A minibinder for an archaeal proteasome assembly chaperone

A leucine on one of the target's strands, clasped by the starting binder's third helix, was the landmark of this largely hydrophobic site. The target was proteasome assembly chaperone 3 from a Candidatus Bathyarchaeota archaeon, or possibly one domain of it, and the binder was an 89-residue helical protein. All structures and binding effects described here were computed, not measured.

Target sequence: MVVDVALHNTKILYKEVTEEGVPLSARIIELKNSYIVLLSEGAENLGTLAVSIPSRLEISRLPLSSVLLGERNRMIARLIAERLAALTGKMVLVSVFIRTLDEAKAGRIFIRLLEKILREEGEKPSES

Starting binder: QKSASDKFEKYLKEAAKYKNEDVRTLYIAAGLLFKNAISNGDGDDADADADDDDDDSAFKIFEQLFKNVQKFAKRFEKAEKKEKKEKKQ

Backbone model:
């Protein structure tokens, strides 16, 4: 309830697909200065959480991304966060929750979902 | 030895100290995602086996999350300050 109120004025983008009977979903919560991204197999749930900054400049030898929580799928979470931060130019927080699917396969499906969401958002008629 | 609720409140108060909106957003988003996962996730389902250790486990996970968020936030601030210095030179 409080979370819903706090996010009331934010844009939420969502897509899902079923792969071999297994549901996969991508939800993007767009904030003024960042994206929060939920990537889930099955019911939406918090998985391994990673953050990335945009790749404008590497300052102080810092890696672009870091895993904040979780032990599974750490590389996929970081990879997706880095890719989205580069594409959007904003800080990205990514949660990856995979239960039964092969990690590489799920990662490719999640990336395809995210690219489809972002392409459709960029193709919307604008009030230019 | 404090409850998870007291520790969560302390971390939210720490987020409020930051004037940088990106840092505050990181703290708030990570904290809300974690709180939602505890409330709706397997943690509640596991209460049948629960004893004091289950509370300690969620508590330790939260402390780990918040420590990592704080560490990343400090790295982000340091990078911003360095970028500003280079522009002035």
């Amino acid at each position: 309830m409080v979370v819903d109120v706090a996010l009331h004025n934010t844009k939420i983008l969502y897509k899902e697909v079923t792969e071999e009977g297994v549901p996969l979903s991508a939800r993007i919560i767009e904030l003024k200065n960042s994206y929060i991204v939920l990537l889930s197999e099955g019911a939406e749930n918090l998985g391994t959480l990673a953050v990335s900054i945009p790749s404008r400049l590497e300052i102080s030898r810092l890696p672009l991304s870091s895993v904040l929580l979780g032990e599974r799928n750490r590389m996929i979470a970081r990879l997706i966060a880095e890719r989205l931060a580069a594409l959007t130019g904003k800080m990205v927080l990514v949660s990856v929750f995979i239960r039964t699917l092969d990690e590489a396969k799920a990662g490719r499906i999640f990336i395809r979902l995210l690219e489809k969401i972002l392409r459709e958002e960029g193709e919307k008629p604008s009030e230019s | 030895q404090k409850s998870a609720s007291d520790k969560f409140e302390k971390y939210l108060k720490e987020a409020a100290k930051y004037k940088n909106e990106d840092v505050r957003t990181l703290y708030i988003a990570a904290g809300l995602l974690f709180k939602n996962a505890i409330s709706n996730g397997d943690g509640d389902d596991a209460d049948a086996d629960a004893d004091d250790d289950d509370d300690d486990s969620a508590f330790k996970i939260f402390e780990q999350l918040f420590k990592n968020v704080q560490k990343f936030a400090k790295r982000f601030e340091k990078a911003e300050k360095k970028e500003k210095k280079e522009k002035k030179q």

That leucine was the target's Leu68. Helix 3 of the binder ran from it and neighboring Leu69 past Val51 and Ile53 to the loop carrying Ile59 and Leu62. Helix 2 covered the target's Ile36, Leu38, Met91 and Leu93. Each round began from the best design so far and was compared with it. All mutations were in the binder.

Round 1. Val69Leu lengthened a helix 3 side chain that rested on the target's Leu68. Computed binding went down, and the complex could not be modelled reliably. Leucine's longer reach may have crowded a spot that valine already filled.

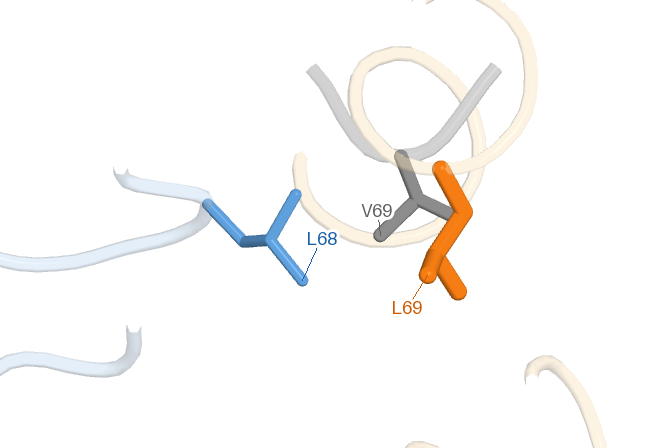
Val69Leu beside the target's Leu68, with the old side chain gray, the new one orange and target residues blue. Throughout, dashed lines are the polar contacts of just the one model drawn; the text goes by what most predictions agree on, which may be fewer bonds.

Round 2. Leu33Tyr replaced a helix 2 leucine that lay against the target's Ile36, Leu38, Leu46 and Leu49. It was predicted to be neutral and was not kept. The tyrosine reached the target's Leu69 and Ser95 and hydrogen-bonded to the Gly47 backbone, but left Ile36 and Leu38, while the binder's Asp22 lost its bond to the target's Asn33. Gains and losses apparently cancelled.

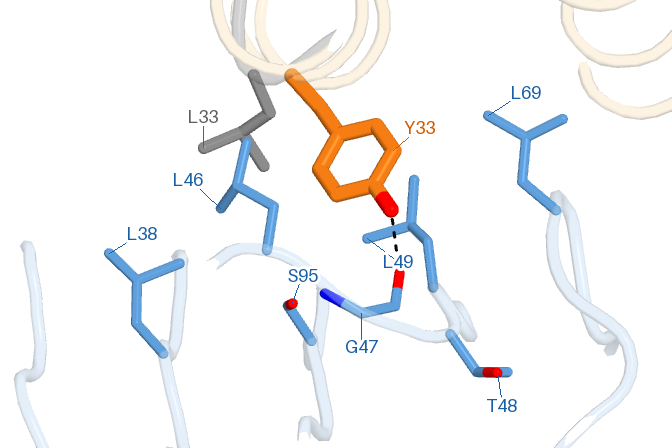
Leu33Tyr among target residues including Leu38, Leu46, Gly47 and Leu49.

Round 3. Ala79Arg changed a helix 3 alanine that only grazed the target's Ile59 and Leu62. The mutant came out far ahead in the prediction and became the best design so far. The arginine lay along the target's Ser55 and Leu64, and the binder's Phe72 and Arg75 also settled onto Leu64. Its long aliphatic stem probably bridged a gap that alanine had left open, helping to seat the helix.

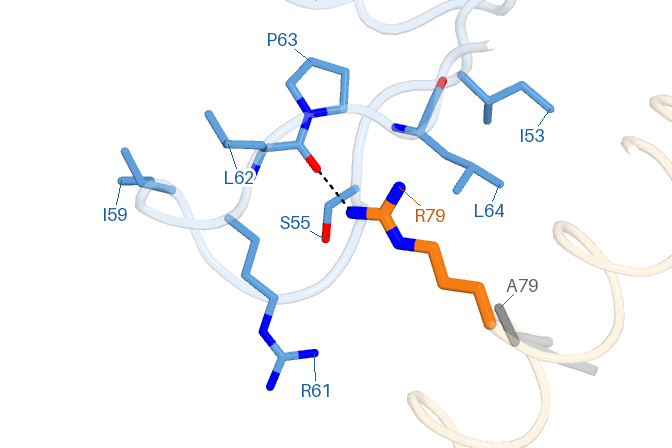
Ala79Arg near the target's Ile53, Ser55, Ile59, Leu62 and Leu64.

Round 4. Glu21Lys, Ile28Arg, Gln64Phe and Leu65Ile came together. Glu21 had brushed the target's Asn33, Ile28 had no consistent partner, Gln64 leaned on Leu69, and Leu65 lightly touched Leu49, Leu68 and Leu69. The result was a much poorer predicted binder, with no dependable docked structure. A bulky ring and a beta-branched residue may have disturbed the fit around the target's leucines, but no single mutation could be blamed.

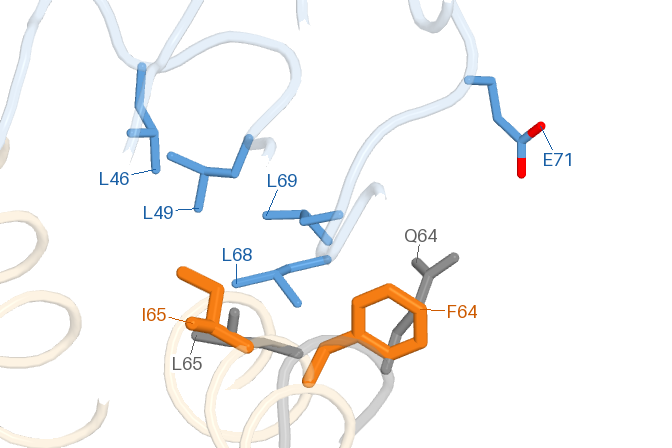
Leu65Ile and Gln64Phe near the target's Leu49, Leu68 and Leu69.

Round 5. Phe34Met, Asp45Val, Leu65Tyr and Glu80Lys were combined. Phe34 had skimmed the target's Leu46 and Leu69, Asp45 made no lasting contact, Leu65 sat as before, and Glu80 formed a salt bridge with the target's Arg56. Computed binding fell sharply, and again the binder's placement was uncertain. Lysine facing arginine would turn attraction into repulsion, and tyrosine may have been too large at position 65, though neither was tested alone.

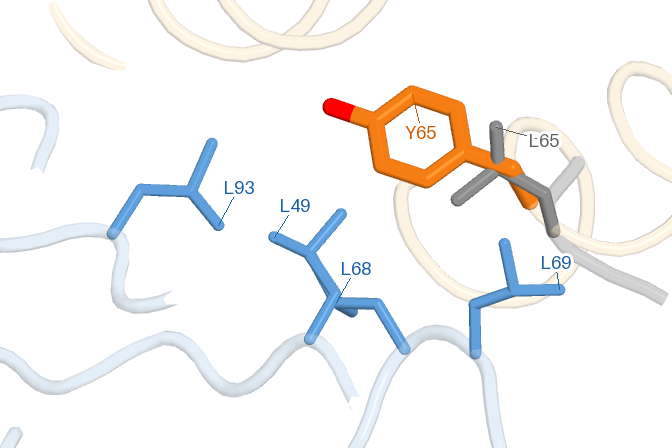
Leu65Tyr with the target's Leu49, Leu68, Leu69 and Leu93.

Round 6. Asn36Glu added a charge at a helix 2 position with no regular target contact. It was predicted to be deleterious. The glutamate just reached the target's Met1, and the binder's Leu32 came off Val3. The nearby target Asp4 may have repelled the new carboxylate.

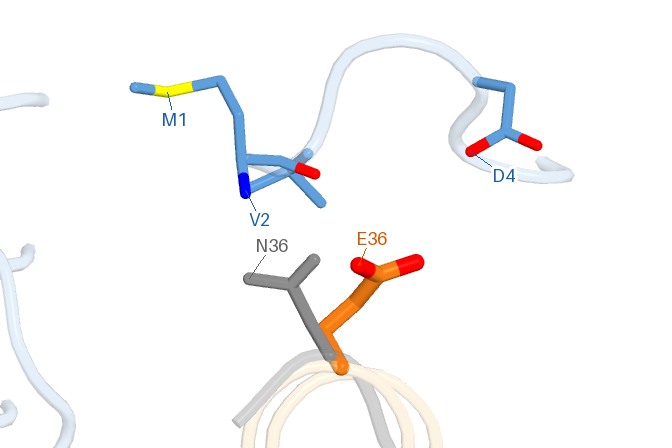
Asn36Glu near the target's Met1, Val2 and Asp4.

Round 7. Asp22Tyr replaced the helix 2 aspartate that hydrogen-bonded to the target's Asn33. Computed binding stayed about level, and the mutation was set aside. The ring spread over the target's Asn33, Ile53 and Met91, so added packing seemed merely to repay the lost bond.

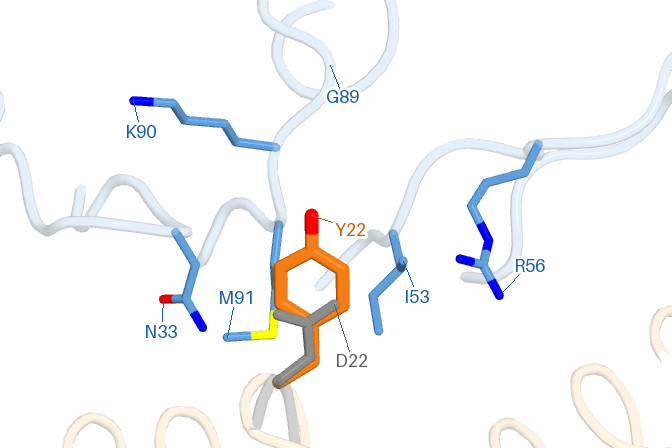
Asp22Tyr with the target's Asn33, Ile53 and Met91.

Round 8. Glu21Asp shortened the adjacent acid, which was in slight contact with the target's Asn33. This variant came out behind in the prediction. Aspartate touched Asn33 just as faintly, so the contacts offered no explanation, although it generally suits a helix less well than glutamate does.

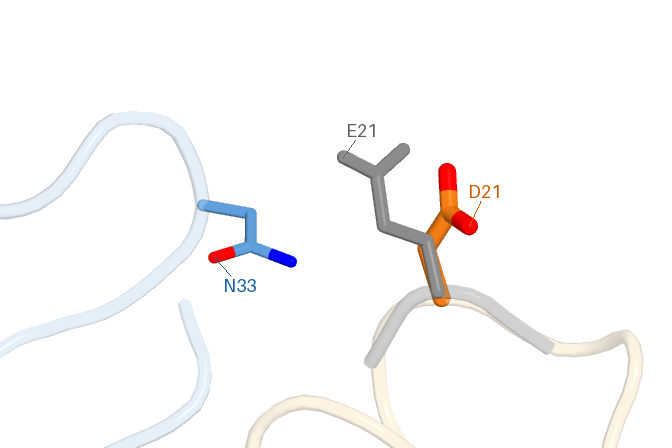
Glu21Asp beside the target's Asn33.

Round 9. Asp22Tyr was joined by Phe34Val, Ala46Leu and Lys87Glu. Asp22 had bonded to the target's Asn33, Phe34 had skimmed Leu46 and Leu69, Ala46 sat in a binder loop without a steady partner, and Lys87 grazed the target's Leu57. The set was predicted to be beneficial, and all four were carried forward. Tyr22 packed as in round 7, Val34 met the target's Leu69, and the binder's new Leu46 covered the target's Leu46, Gly47 and Leu69. Glu87 formed a salt bridge with the target's Arg56. Since Asp22Tyr alone had been neutral, the gain probably needed some of the others, which brought hydrophobic cover and a complementary charge.

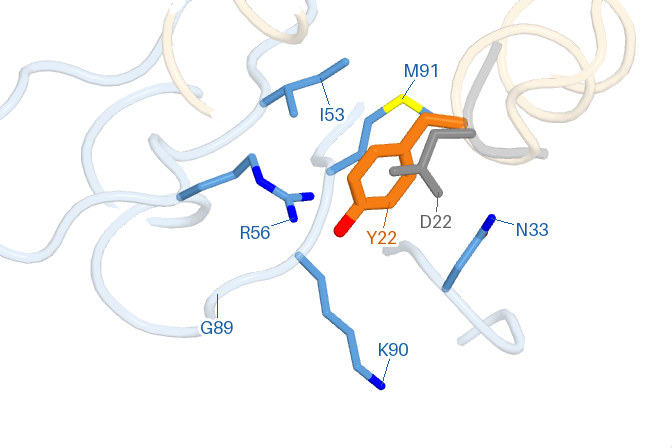
Asp22Tyr near the target's Asn33, Ile53, Arg56 and Met91.

Round 10. Gln64Arg altered a helix 3 residue lying on the target's Leu69. The prediction was essentially unchanged, and glutamine stayed. Arginine made the same contact, suggesting that either side chain's aliphatic stem would serve.

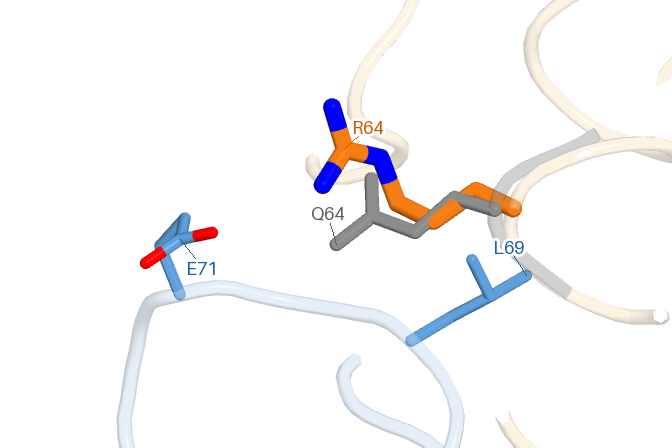
Gln64Arg with the target's Leu69 and Glu71.

Round 11. Phe76Asp put a small acid in place of a helix 3 ring packed against the target's Ile53 and Leu64. It was predicted to be strongly deleterious. Aspartate hardly reached Ile53, the binder's Phe72 and Arg75 both left Leu64, and Arg79 lost a hydrogen bond to the target's Ile53 backbone. The ring had probably supported this whole cluster, and a carboxylate is a costly neighbor for nonpolar side chains.

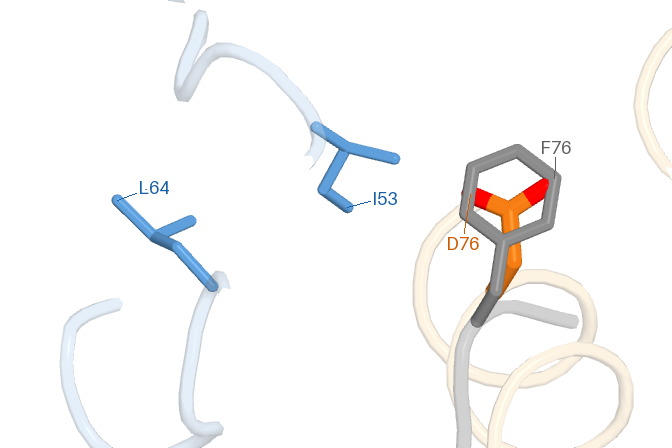
Phe76Asp facing the target's Ile53 and Leu64.

Round 12. Phe76Tyr added a hydroxyl to that same ring over the target's Ile53 and Leu64. It came out roughly even in the prediction and was not adopted. Both contacts survived, which likely explained the contrast with aspartate, although the binder's Glu83 and Lys84 no longer packed against the target's Arg56.

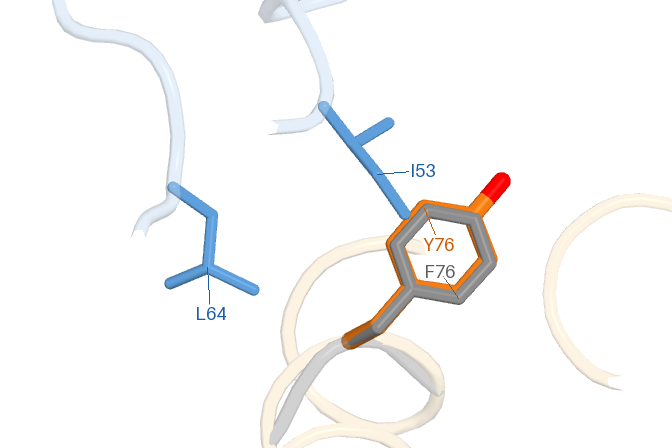
Phe76Tyr against the target's Ile53 and Leu64.

Round 13. Phe59Glu changed a helix 3 residue that had no persistent contact with the target. Computed binding went up, and this became the best design so far. The glutamate found no partner either, but elsewhere Glu21's backbone bonded to the target's Asn33, Leu65 packed on Leu68, and Arg79 on Ser55. The effect was presumably indirect, and the contacts did not reveal its cause.

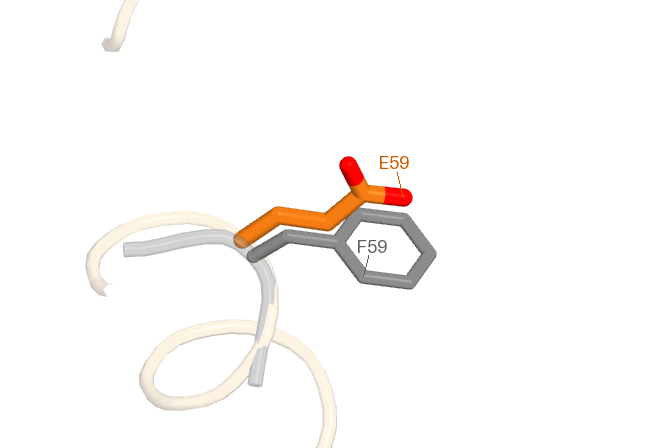
Phe59Glu, with no target residue close enough to be drawn.

Round 14. Phe76Tyr was tried in the Glu59 background, where the phenylalanine still lay on the target's Ile53 and Leu64. The mutant was a poorer predicted binder. Tyrosine held both partners, but the Glu21 and Leu65 contacts gained in round 13 disappeared. Taken with round 12, this suggested that the hydroxyl offered no advantage and that its cost depended on the rest of the binder.

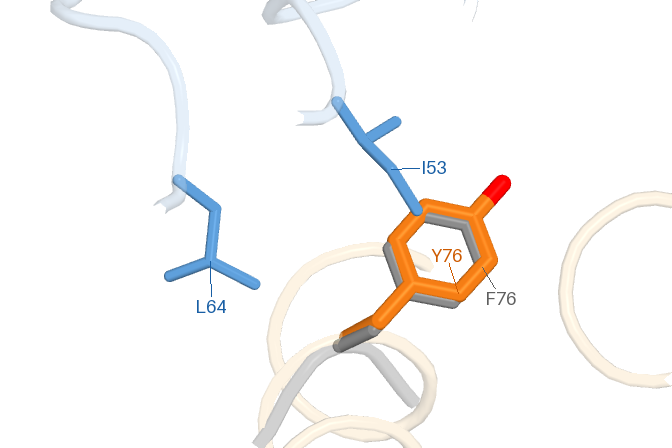
Phe76Tyr in the Glu59 background, with the target's Ile53 and Leu64.

Round 15. Leu46Gln, Val69Ile, Glu83His and Glu86Tyr were made together. The binder's Leu46 had covered the target's Leu46 and Leu69, and Val69 rested on Leu68. Glu83 hydrogen-bonded to the target's Ser55 and the Arg56 backbone, while Glu86 paired with Arg61, and both acids lay against Leu57. Computed binding dropped. Ile69 retained Leu68, but Gln46 lost its hold, His83 kept only Leu57, and Tyr86 scarcely touched it. The lost hydrophobic cover, hydrogen bonds and salt bridge could each have contributed.

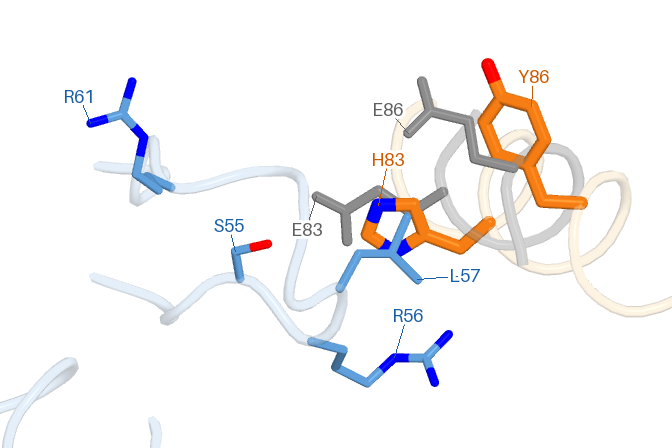
Glu83His and Glu86Tyr by the target's Ser55, Arg56, Leu57 and Arg61.

Round 16. Val34Ile, Phe72Tyr, Phe76Met and Glu83Leu were combined. Val34 had lightly touched the target's Leu46 and Leu69, Phe72 spanned Val51, Ile53 and Leu64 through Ser66, Phe76 covered Ile53 and Leu64, and Glu83 bonded to Ser55 and Arg56. The combination came out behind in the prediction. Ile34 packed on Leu69 and Tyr72 gained hydrogen bonds to the backbone of Ile53 and Leu64, but Met76 only grazed Ile53 and Met91, and Leu83 kept just Leu57. Losing the ring at 76 and the bonds at 83 may have outweighed those gains.

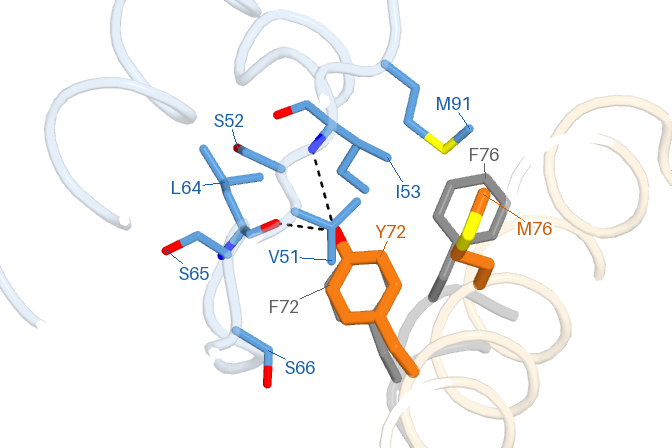
Phe72Tyr and Phe76Met among the target's Val51, Ile53, Leu64 and Ser66.

The best design overall was the one from round 13, carrying Asp22Tyr, Phe34Val, Ala46Leu, Phe59Glu, Ala79Arg and Lys87Glu. It was a far better predicted binder than the start, with a confidently modelled interface.

Final binder: QKSASDKFEKYLKEAAKYKNEYVRTLYIAAGLLVKNAISNGDGDDLDADADDDDDDSAEKIFEQLFKNVQKFAKRFEKREKKEKKEEKQ

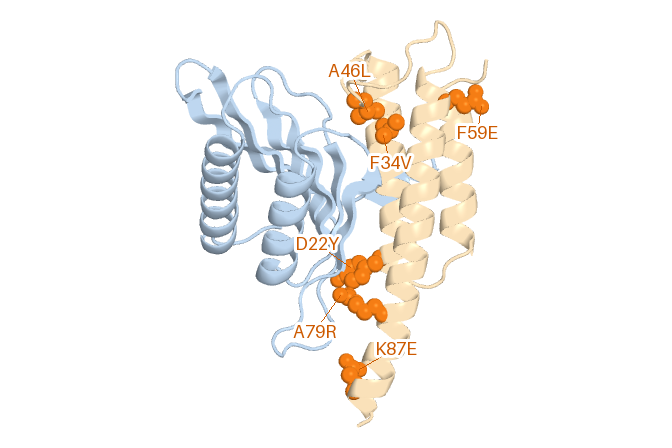
The final complex, with the target pale blue, the binder pale orange and side chains that differ from the start as orange spheres.

Against this target, the predictions favor continuous hydrophobic cover flanked by acids. On helix 3, the binder's Phe72 and Phe76 cover the patch around the target's Ile53 and Leu64, and the long Arg79, the clearest single gain, reaches Leu64 and the adjoining backbone. Leu65 and a compact Val69 suit the target's Leu68. Helix 2 supplies Leu26, Ala29 and Leu33 for the strands carrying the target's Ile36, Met91 and Leu93, while the binder's Leu46 extends the cover to Leu69. Glutamates at 80, 83, 86 and 87 complement the target's loop bearing Arg56 and Arg61, although these and Leu46 were only varied in groups. Position 22 accepts aspartate or tyrosine, position 64 glutamine or arginine, and position 59, away from the interface, prefers glutamate to phenylalanine. The predictions argue against aspartate at 76 above all, and also against leucine at 69, glutamate at 36, aspartate at 21 and, less firmly, tyrosine at 76 or removing the acids that face the target's arginines.